# Side-chain changes in a minibinder against a HicB-like antitoxin

A phenylalanine at the end of a helix was the most distinctive residue of the site, offering an aromatic surface beside small and acidic side chains. The target was a HicB-like antitoxin domain-containing protein from a Clostridiales bacterium, and the binder was a helical design of 69 residues. All structures and outcomes were computed rather than measured, so experiments might show different effects.

Target sequence: MKKFTYPAVLFYDDEEKCYIIAMFDIGLVTSGETVEQAHNNAREMLDAYLECAYAFETDIPEPSSFDIVCKTHPKEMCVLVESTLNDKNKAV

Starting binder: NPRSELAEKYAEAIRFVESLAERAEDEEKYRALERLRRAIKKQIKSGPHEKMAASVEQFAELLERLARR

Modelled complex:
């Protein structure tokens, strides 16, 4: 089974007093009061996005390279956000 | 005010998702849209709006694809 995993950047926003996780491939930005909460919110948003994409049969953007995201965002922490949804059409 | 303008765009997106959910043809689509609506509301509540400009534009493209079916 294949899971969708997207590279993201993580940082703390001093003005809003929250942690930010941004997944640029799908255009989703999430936040949380803690790193764990921000990461859980990112996964929840990704799962919601993918569930809609499956239900409506829309295209799913391919994940960018993790290394490329790290190189283009050298001042932020790079993280991976993995969907909890499995690909309904197994690619074996 | 850029933050106020961005918040209004997200509020419009939530109303659009709610409209799609009311017209959902089956339970799978309804559940997916309701999950998306709740996730968007959490996003607006917590995120810095100026850093979300690009994500709002990408999100609008998703909504347009969903509306077409």
């Amino acid at each position: 089974m294949k899971k969708f995993t997207y590279p993201a950047v993580l940082f703390y926003d001093d003005e809003e007093k929250c942690y930010i996780i941004a997944m640029f491939d799908i255009g989703l930005v999430t936040s949380g009061e803690t790193v764990e909460q921000a990461h859980n919110n990112a996964r929840e948003m990704l799962d919601a996005y993918l569930e809609c994409a499956y239900a409506f049969e829309t295209d799913i953007p391919e994940p960018s390279s993790f290394d490329i995201v790290c190189k283009t965002h050298p001042k932020e922490m790079c993280v991976l956000v993995e969907s909890t949804l499995n690909d309904k059409n197994k690619a074996v | 005010n850029p933050r106020s303008e961005l918040a209004e765009k997200y509020a419009e997106a939530i109303r659009f998702v709610e409209s799609l959910a009311e017209r959902a043809e089956d339970e799978e689509k309804y559940r997916a849209l309701e999950r998306l609506r709740r996730a968007i509301k959490k996003q607006i509540k917590s995120g810095p709006h100026e850093k979300m400009a690009a994500s709002v534009e990408q999100f609008a493209e998703l909504l347009e694809r969903l509306a077409r079916r």

## 1. Positions 3, 29 and 50

Mutating R to K at position 3, K to Y at position 29 and E to Y at position 50 was predicted to weaken binding greatly. Binder R3 had formed a salt bridge with target E16, K29 had rested against target A55 and F56, and E50 had lacked a steady partner. The candidate could not be placed confidently, leaving the cause unresolved.

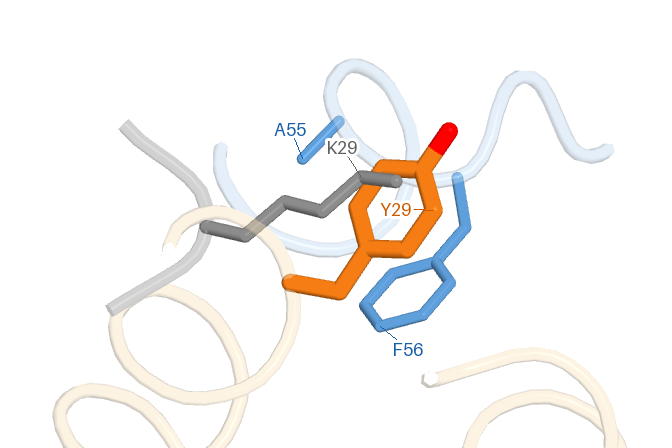
K to Y at position 29, with the old side chain in gray, the new in orange and target A55 and F56 in blue. Here and below, any dashes link polar atoms that lie close in one sampled model; the text follows the consensus of the predictions, so the two can differ.

## 2. Position 43

Predicted affinity held about level with Q to N at position 43. The shorter amide on the second helix still reached target T30 and M45, suggesting some latitude in length. The starting design remained the running best.

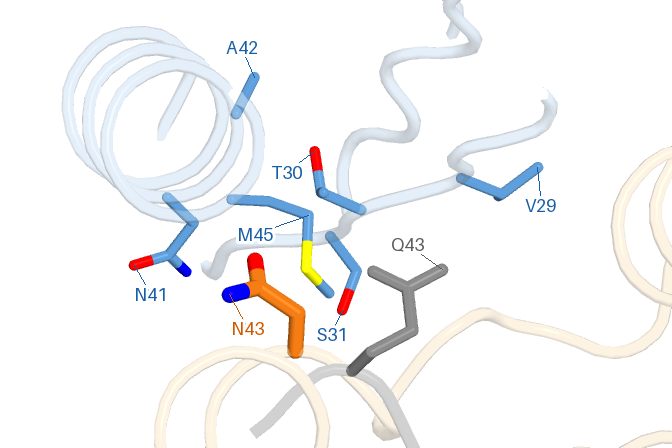
Q to N at position 43, near target T30, N41 and M45.

## 3. Position 49

With H to R at position 49, predicted affinity rose. The loop histidine had made no lasting contact, whereas arginine lay against target E16 and C18 and hydrogen-bonded to target S31. Binder K51 also gained a salt bridge to target D13, although binder G47 lost its backbone bond to target S31. A long, positive side chain probably suited this acidic edge, and the candidate became the running best.

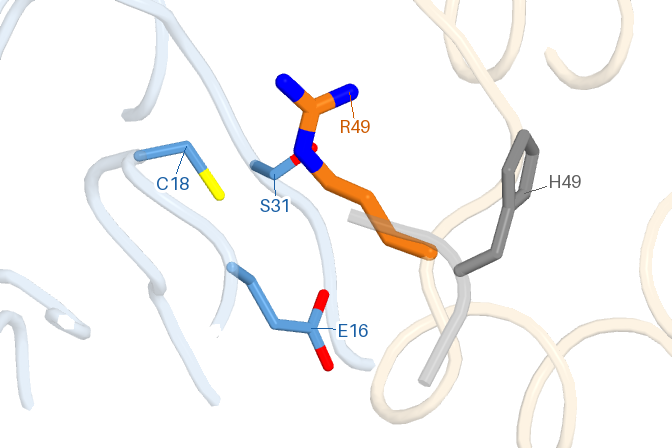
H to R at position 49, with the old binder overlaid on the new pose beside target E16, C18 and S31.

## 4. Position 69

Exchanging R to K at position 69 left predicted binding essentially unchanged. Neither version of the binder's last residue engaged the target steadily, and the mutation was not kept.

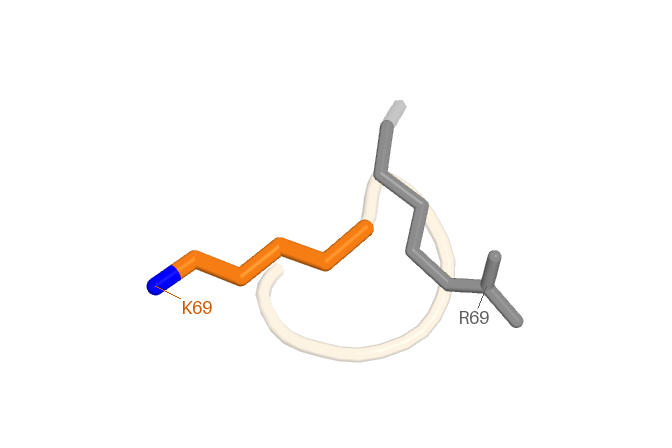
R to K at position 69, with the old binder overlaid on the new pose and no target residue close enough to draw.

## 5. Positions 29, 46 and 50

Together, K to A at position 29, S to R at position 46 and E to G at position 50 made predicted binding much weaker. Binder K29 had covered target A55 and F56, S46 had grazed target E33, and the E50 backbone had bonded to target E16. Alanine may have removed useful surface, or glycine loosened the third helix, but no reliable complex emerged to support either reading.

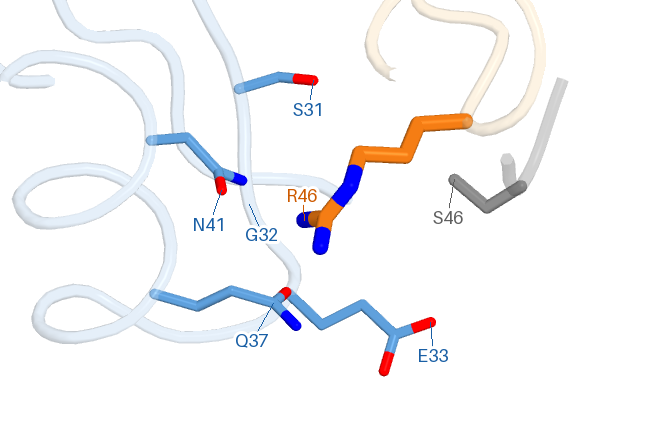
S to R at position 46, near target S31, E33 and Q37.

## 6. Positions 29, 65 and 66

The combination of K to R at position 29, R to Q at position 65 and L to V at position 66 was predicted to strengthen binding. Binder R29 stayed against target A55 and F56 and added a hydrogen bond to the A55 backbone. On the third helix, Q65 met target T58 and bonded to the backbone of target D59, where arginine had found no steady partner. The smaller V66 retained target F56 but lost target T58.

The new hydrogen bonds plausibly helped, although no mutation was isolated. All three were carried forward.

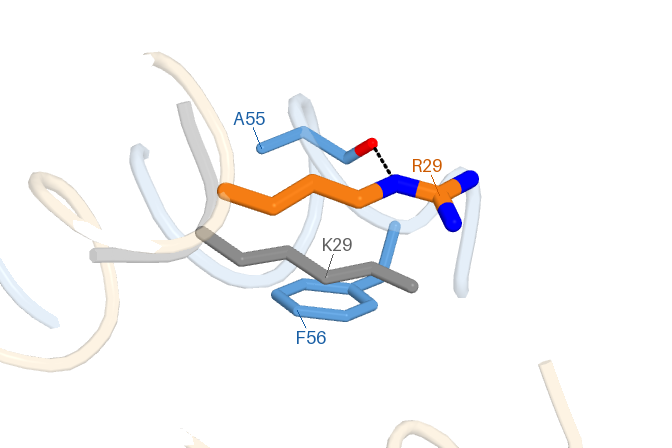
K to R at position 29, beside target A55 and F56.

## 7. Positions 39, 43 and 69

A candidate bearing A to V at position 39, Q to D at position 43 and R to K at position 69 had much the same predicted affinity. Valine sat more fully against target E44, M45 and A48. Aspartate traded a hydrogen bond to the target V29 backbone for one to target T30, while lysine preserved the contacts that R69 by now made with target F56 and E57. The extra packing brought no evident net benefit, and the running best stood.

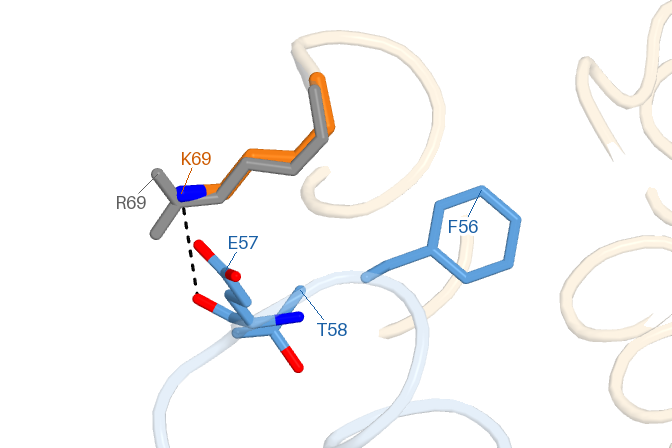
R to K at position 69, near target F56, E57 and T58.

## 8. Position 51

After K to G at position 51, predicted affinity fell sharply. Lysine had leaned on target F11 and formed a salt bridge with target D13, whereas glycine only brushed target V29. Lysine probably suited this spot because its hydrocarbon stem could cover the ring while its charged tip met the acid. Glycine may also have destabilized the third helix.

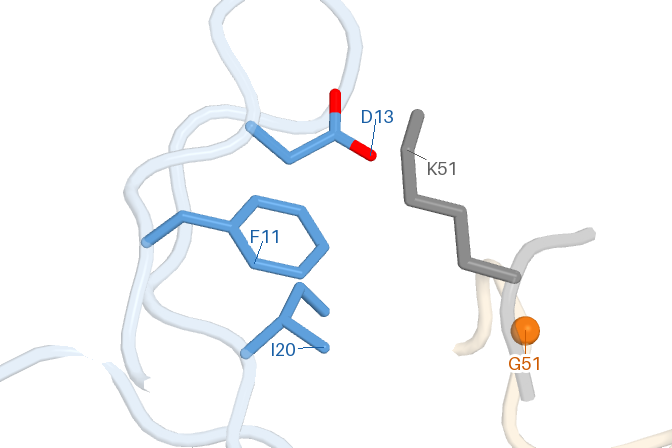
K to G at position 51, with target F11, D13 and I20.

## 9. Positions 36, 59 and 65

Introducing L to K at position 36, F to W at position 59 and Q to G at position 65 was predicted to weaken binding severely. Binder L36 had nestled against target A48 and C52, F59 against target L28, M45 and Y49, and Q65 against target T58. A charge and a larger ring may have disrupted the largely nonpolar centre, although the new arrangement was too uncertain to interpret.

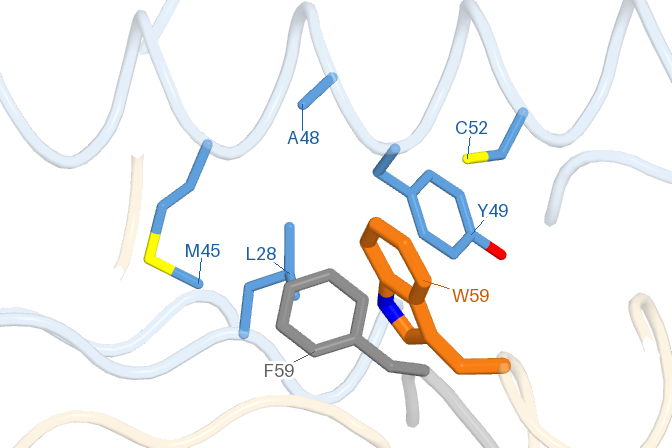
F to W at position 59, among target L28, M45 and Y49.

## 10. Positions 36, 62 and 66

With L to W at position 36, L to H at position 62 and V to M at position 66, predicted binding was far weaker. Tryptophan kept target A48 but touched target M45 in place of C52, and histidine lost leucine's contacts with target Y49 and A53. Methionine reached target T58 as well as F56. Excess bulk at 36 or polarity at 62 could have been responsible, but the effects were not separable.

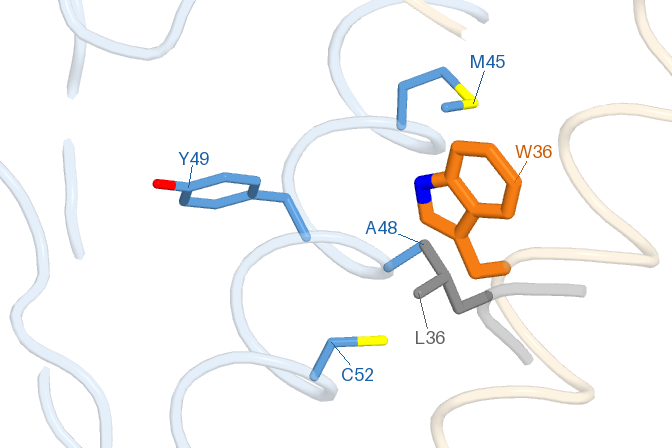
L to W at position 36, facing target M45, A48, Y49 and C52.

## 11. Positions 51, 65 and 69

Mutating K to R at position 51, Q to G at position 65 and R to E at position 69 produced a steep fall in predicted affinity. Arginine retained target F11 and the salt bridge to target D13, but G65 and E69 lost their hold on the target stretch from F56 to D59. Release of the binder's tail therefore seemed the likelier cause, perhaps worsened by placing glutamate near an acidic loop.

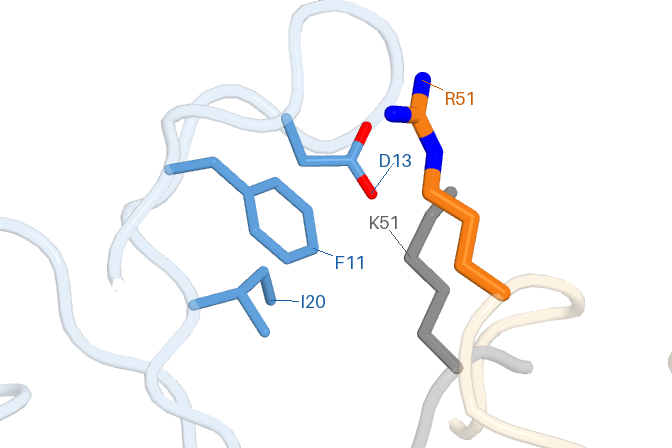
K to R at position 51, beside target F11, D13 and I20.

## 12. Positions 11, 59 and 69

For A to E at position 11, F to L at position 59 and R to K at position 69, predicted binding was stronger. Binder position 11 had no steady partner before or after. Leucine kept target M45 but gave up target L28 and Y49, while lysine added target T58 to the existing contacts with target F56 and E57.

These contacts did not clearly explain the gain, particularly as lysine at 69 had appeared in two neutral candidates. The three mutations entered the running best together.

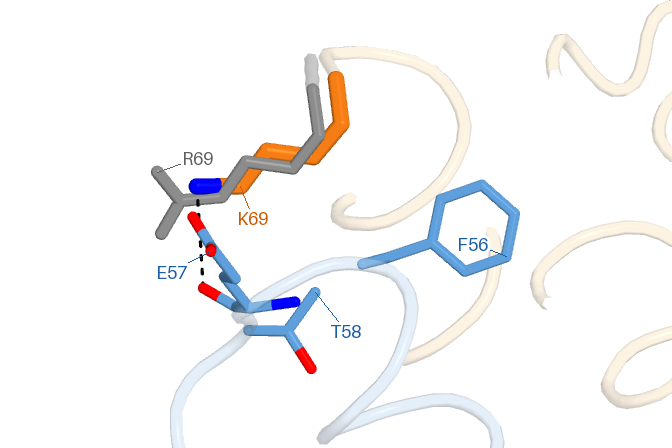
R to K at position 69, alongside target F56, E57 and T58.

## 13. Positions 3, 36 and 58

Combining R to E at position 3, L to F at position 36 and Q to M at position 58 was predicted to weaken binding markedly. The charge reversal removed the salt bridge to target E16, and methionine lost glutamine's hydrogen bond to target Y49. Phenylalanine touched that tyrosine in addition to target A48 and C52, possibly crowding the site. Any of these changes could have contributed.

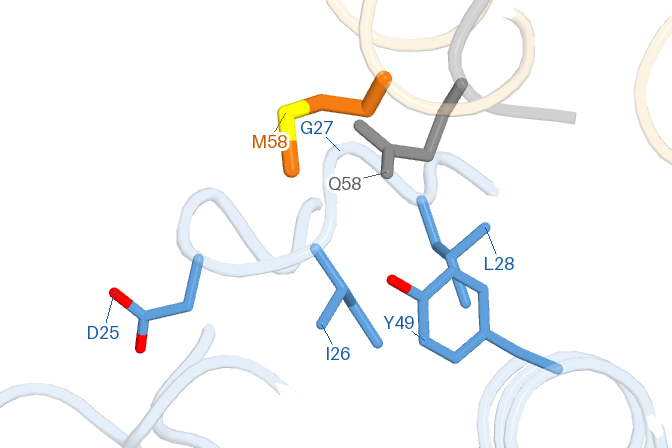
Q to M at position 58, near target I26, G27 and Y49.

## 14. Position 42

The mutation K to R at position 42 made little difference to predicted affinity and was set aside. Both residues formed a salt bridge with target E44, suggesting that either positive group sufficed.

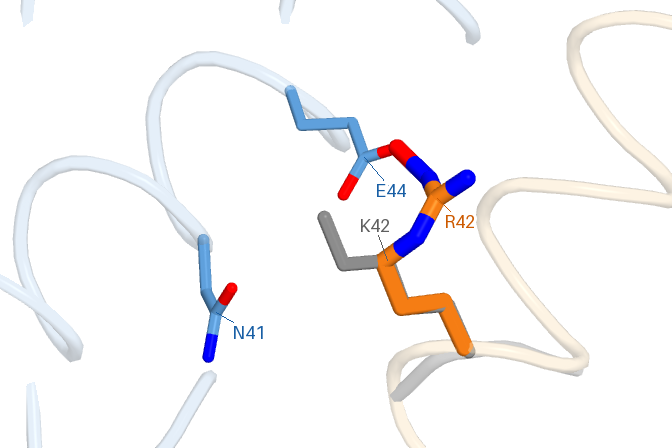
K to R at position 42, with target N41 and E44.

## 15. Position 58

With Q to S at position 58, predicted binding stayed about the same. Serine lost target Y49 but hydrogen-bonded to the backbone of target I26 and G27, which may have compensated. The running best kept glutamine.

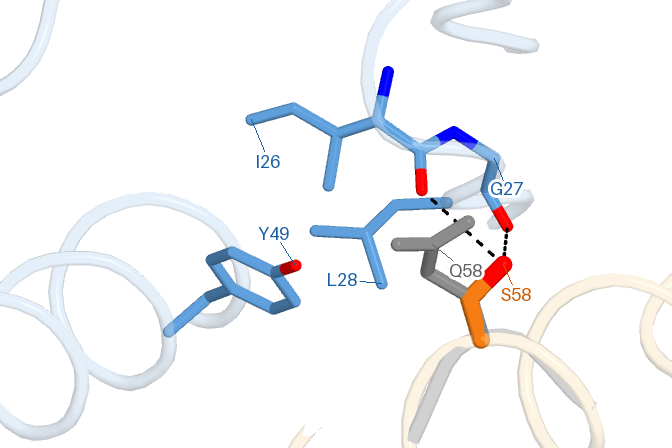
Q to S at position 58, beside target I26, G27 and Y49.

## 16. Position 29

On mutating R to F at position 29, predicted affinity fell. The ring still lay against target A55 and F56 but could not donate a hydrogen bond to the A55 backbone. That bond probably mattered, since new salt bridges from binder E28 and R31 to target K88 and E51 did not make up the difference.

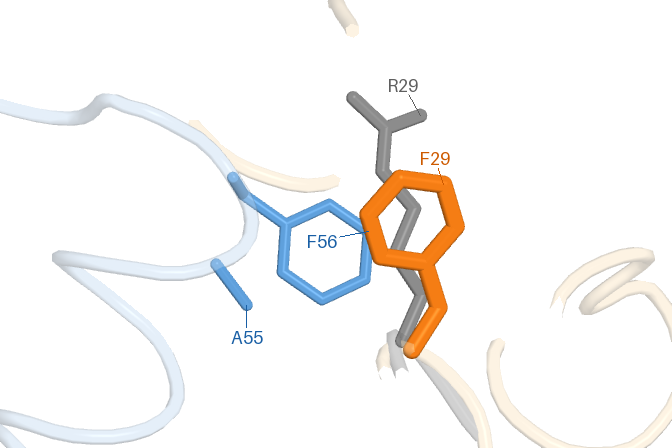
R to F at position 29, against target A55 and F56.

## The resulting design and the target's preferences

Candidate 12 was the overall best, with much stronger predicted binding than the start. It carried E11, R29, R49, L59, Q65, V66 and K69 as its changed residues.

Final binder: NPRSELAEKYEEAIRFVESLAERAEDEERYRALERLRRAIKKQIKSGPREKMAASVEQLAELLEQVARK

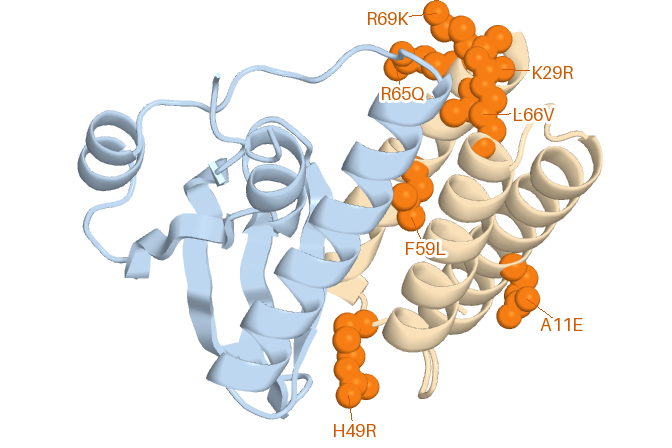
The final complex, with the target in pale blue, the binder in pale orange and side chains that differ from the start as orange spheres.

The predictions favored a nonpolar centre, with binder L36, L59 and L62 covering target M45, A48, Y49 and C52, and binder L33 and V66 meeting target F56. Around it, they favored positive side chains near target acids: binder K51 at target D13, R3 and R49 at target E16, R35 at target D47 and E51, and lysine or arginine at 42 opposite target E44. Binder R29, Q65 and K69 supplied hydrogen bonds to the target backbone near F56, while positions 43 and 58 accepted shorter polar residues.

Single mutations gave the clearest support to R29, R49 and K51, and argued against phenylalanine at 29 or glycine at 51. Less certainly, because they appeared only in combinations, the predictions disfavored charge or aromatic bulk at 36, histidine at 62, glycine at 50 or 65, and acidic residues at 3 or 69.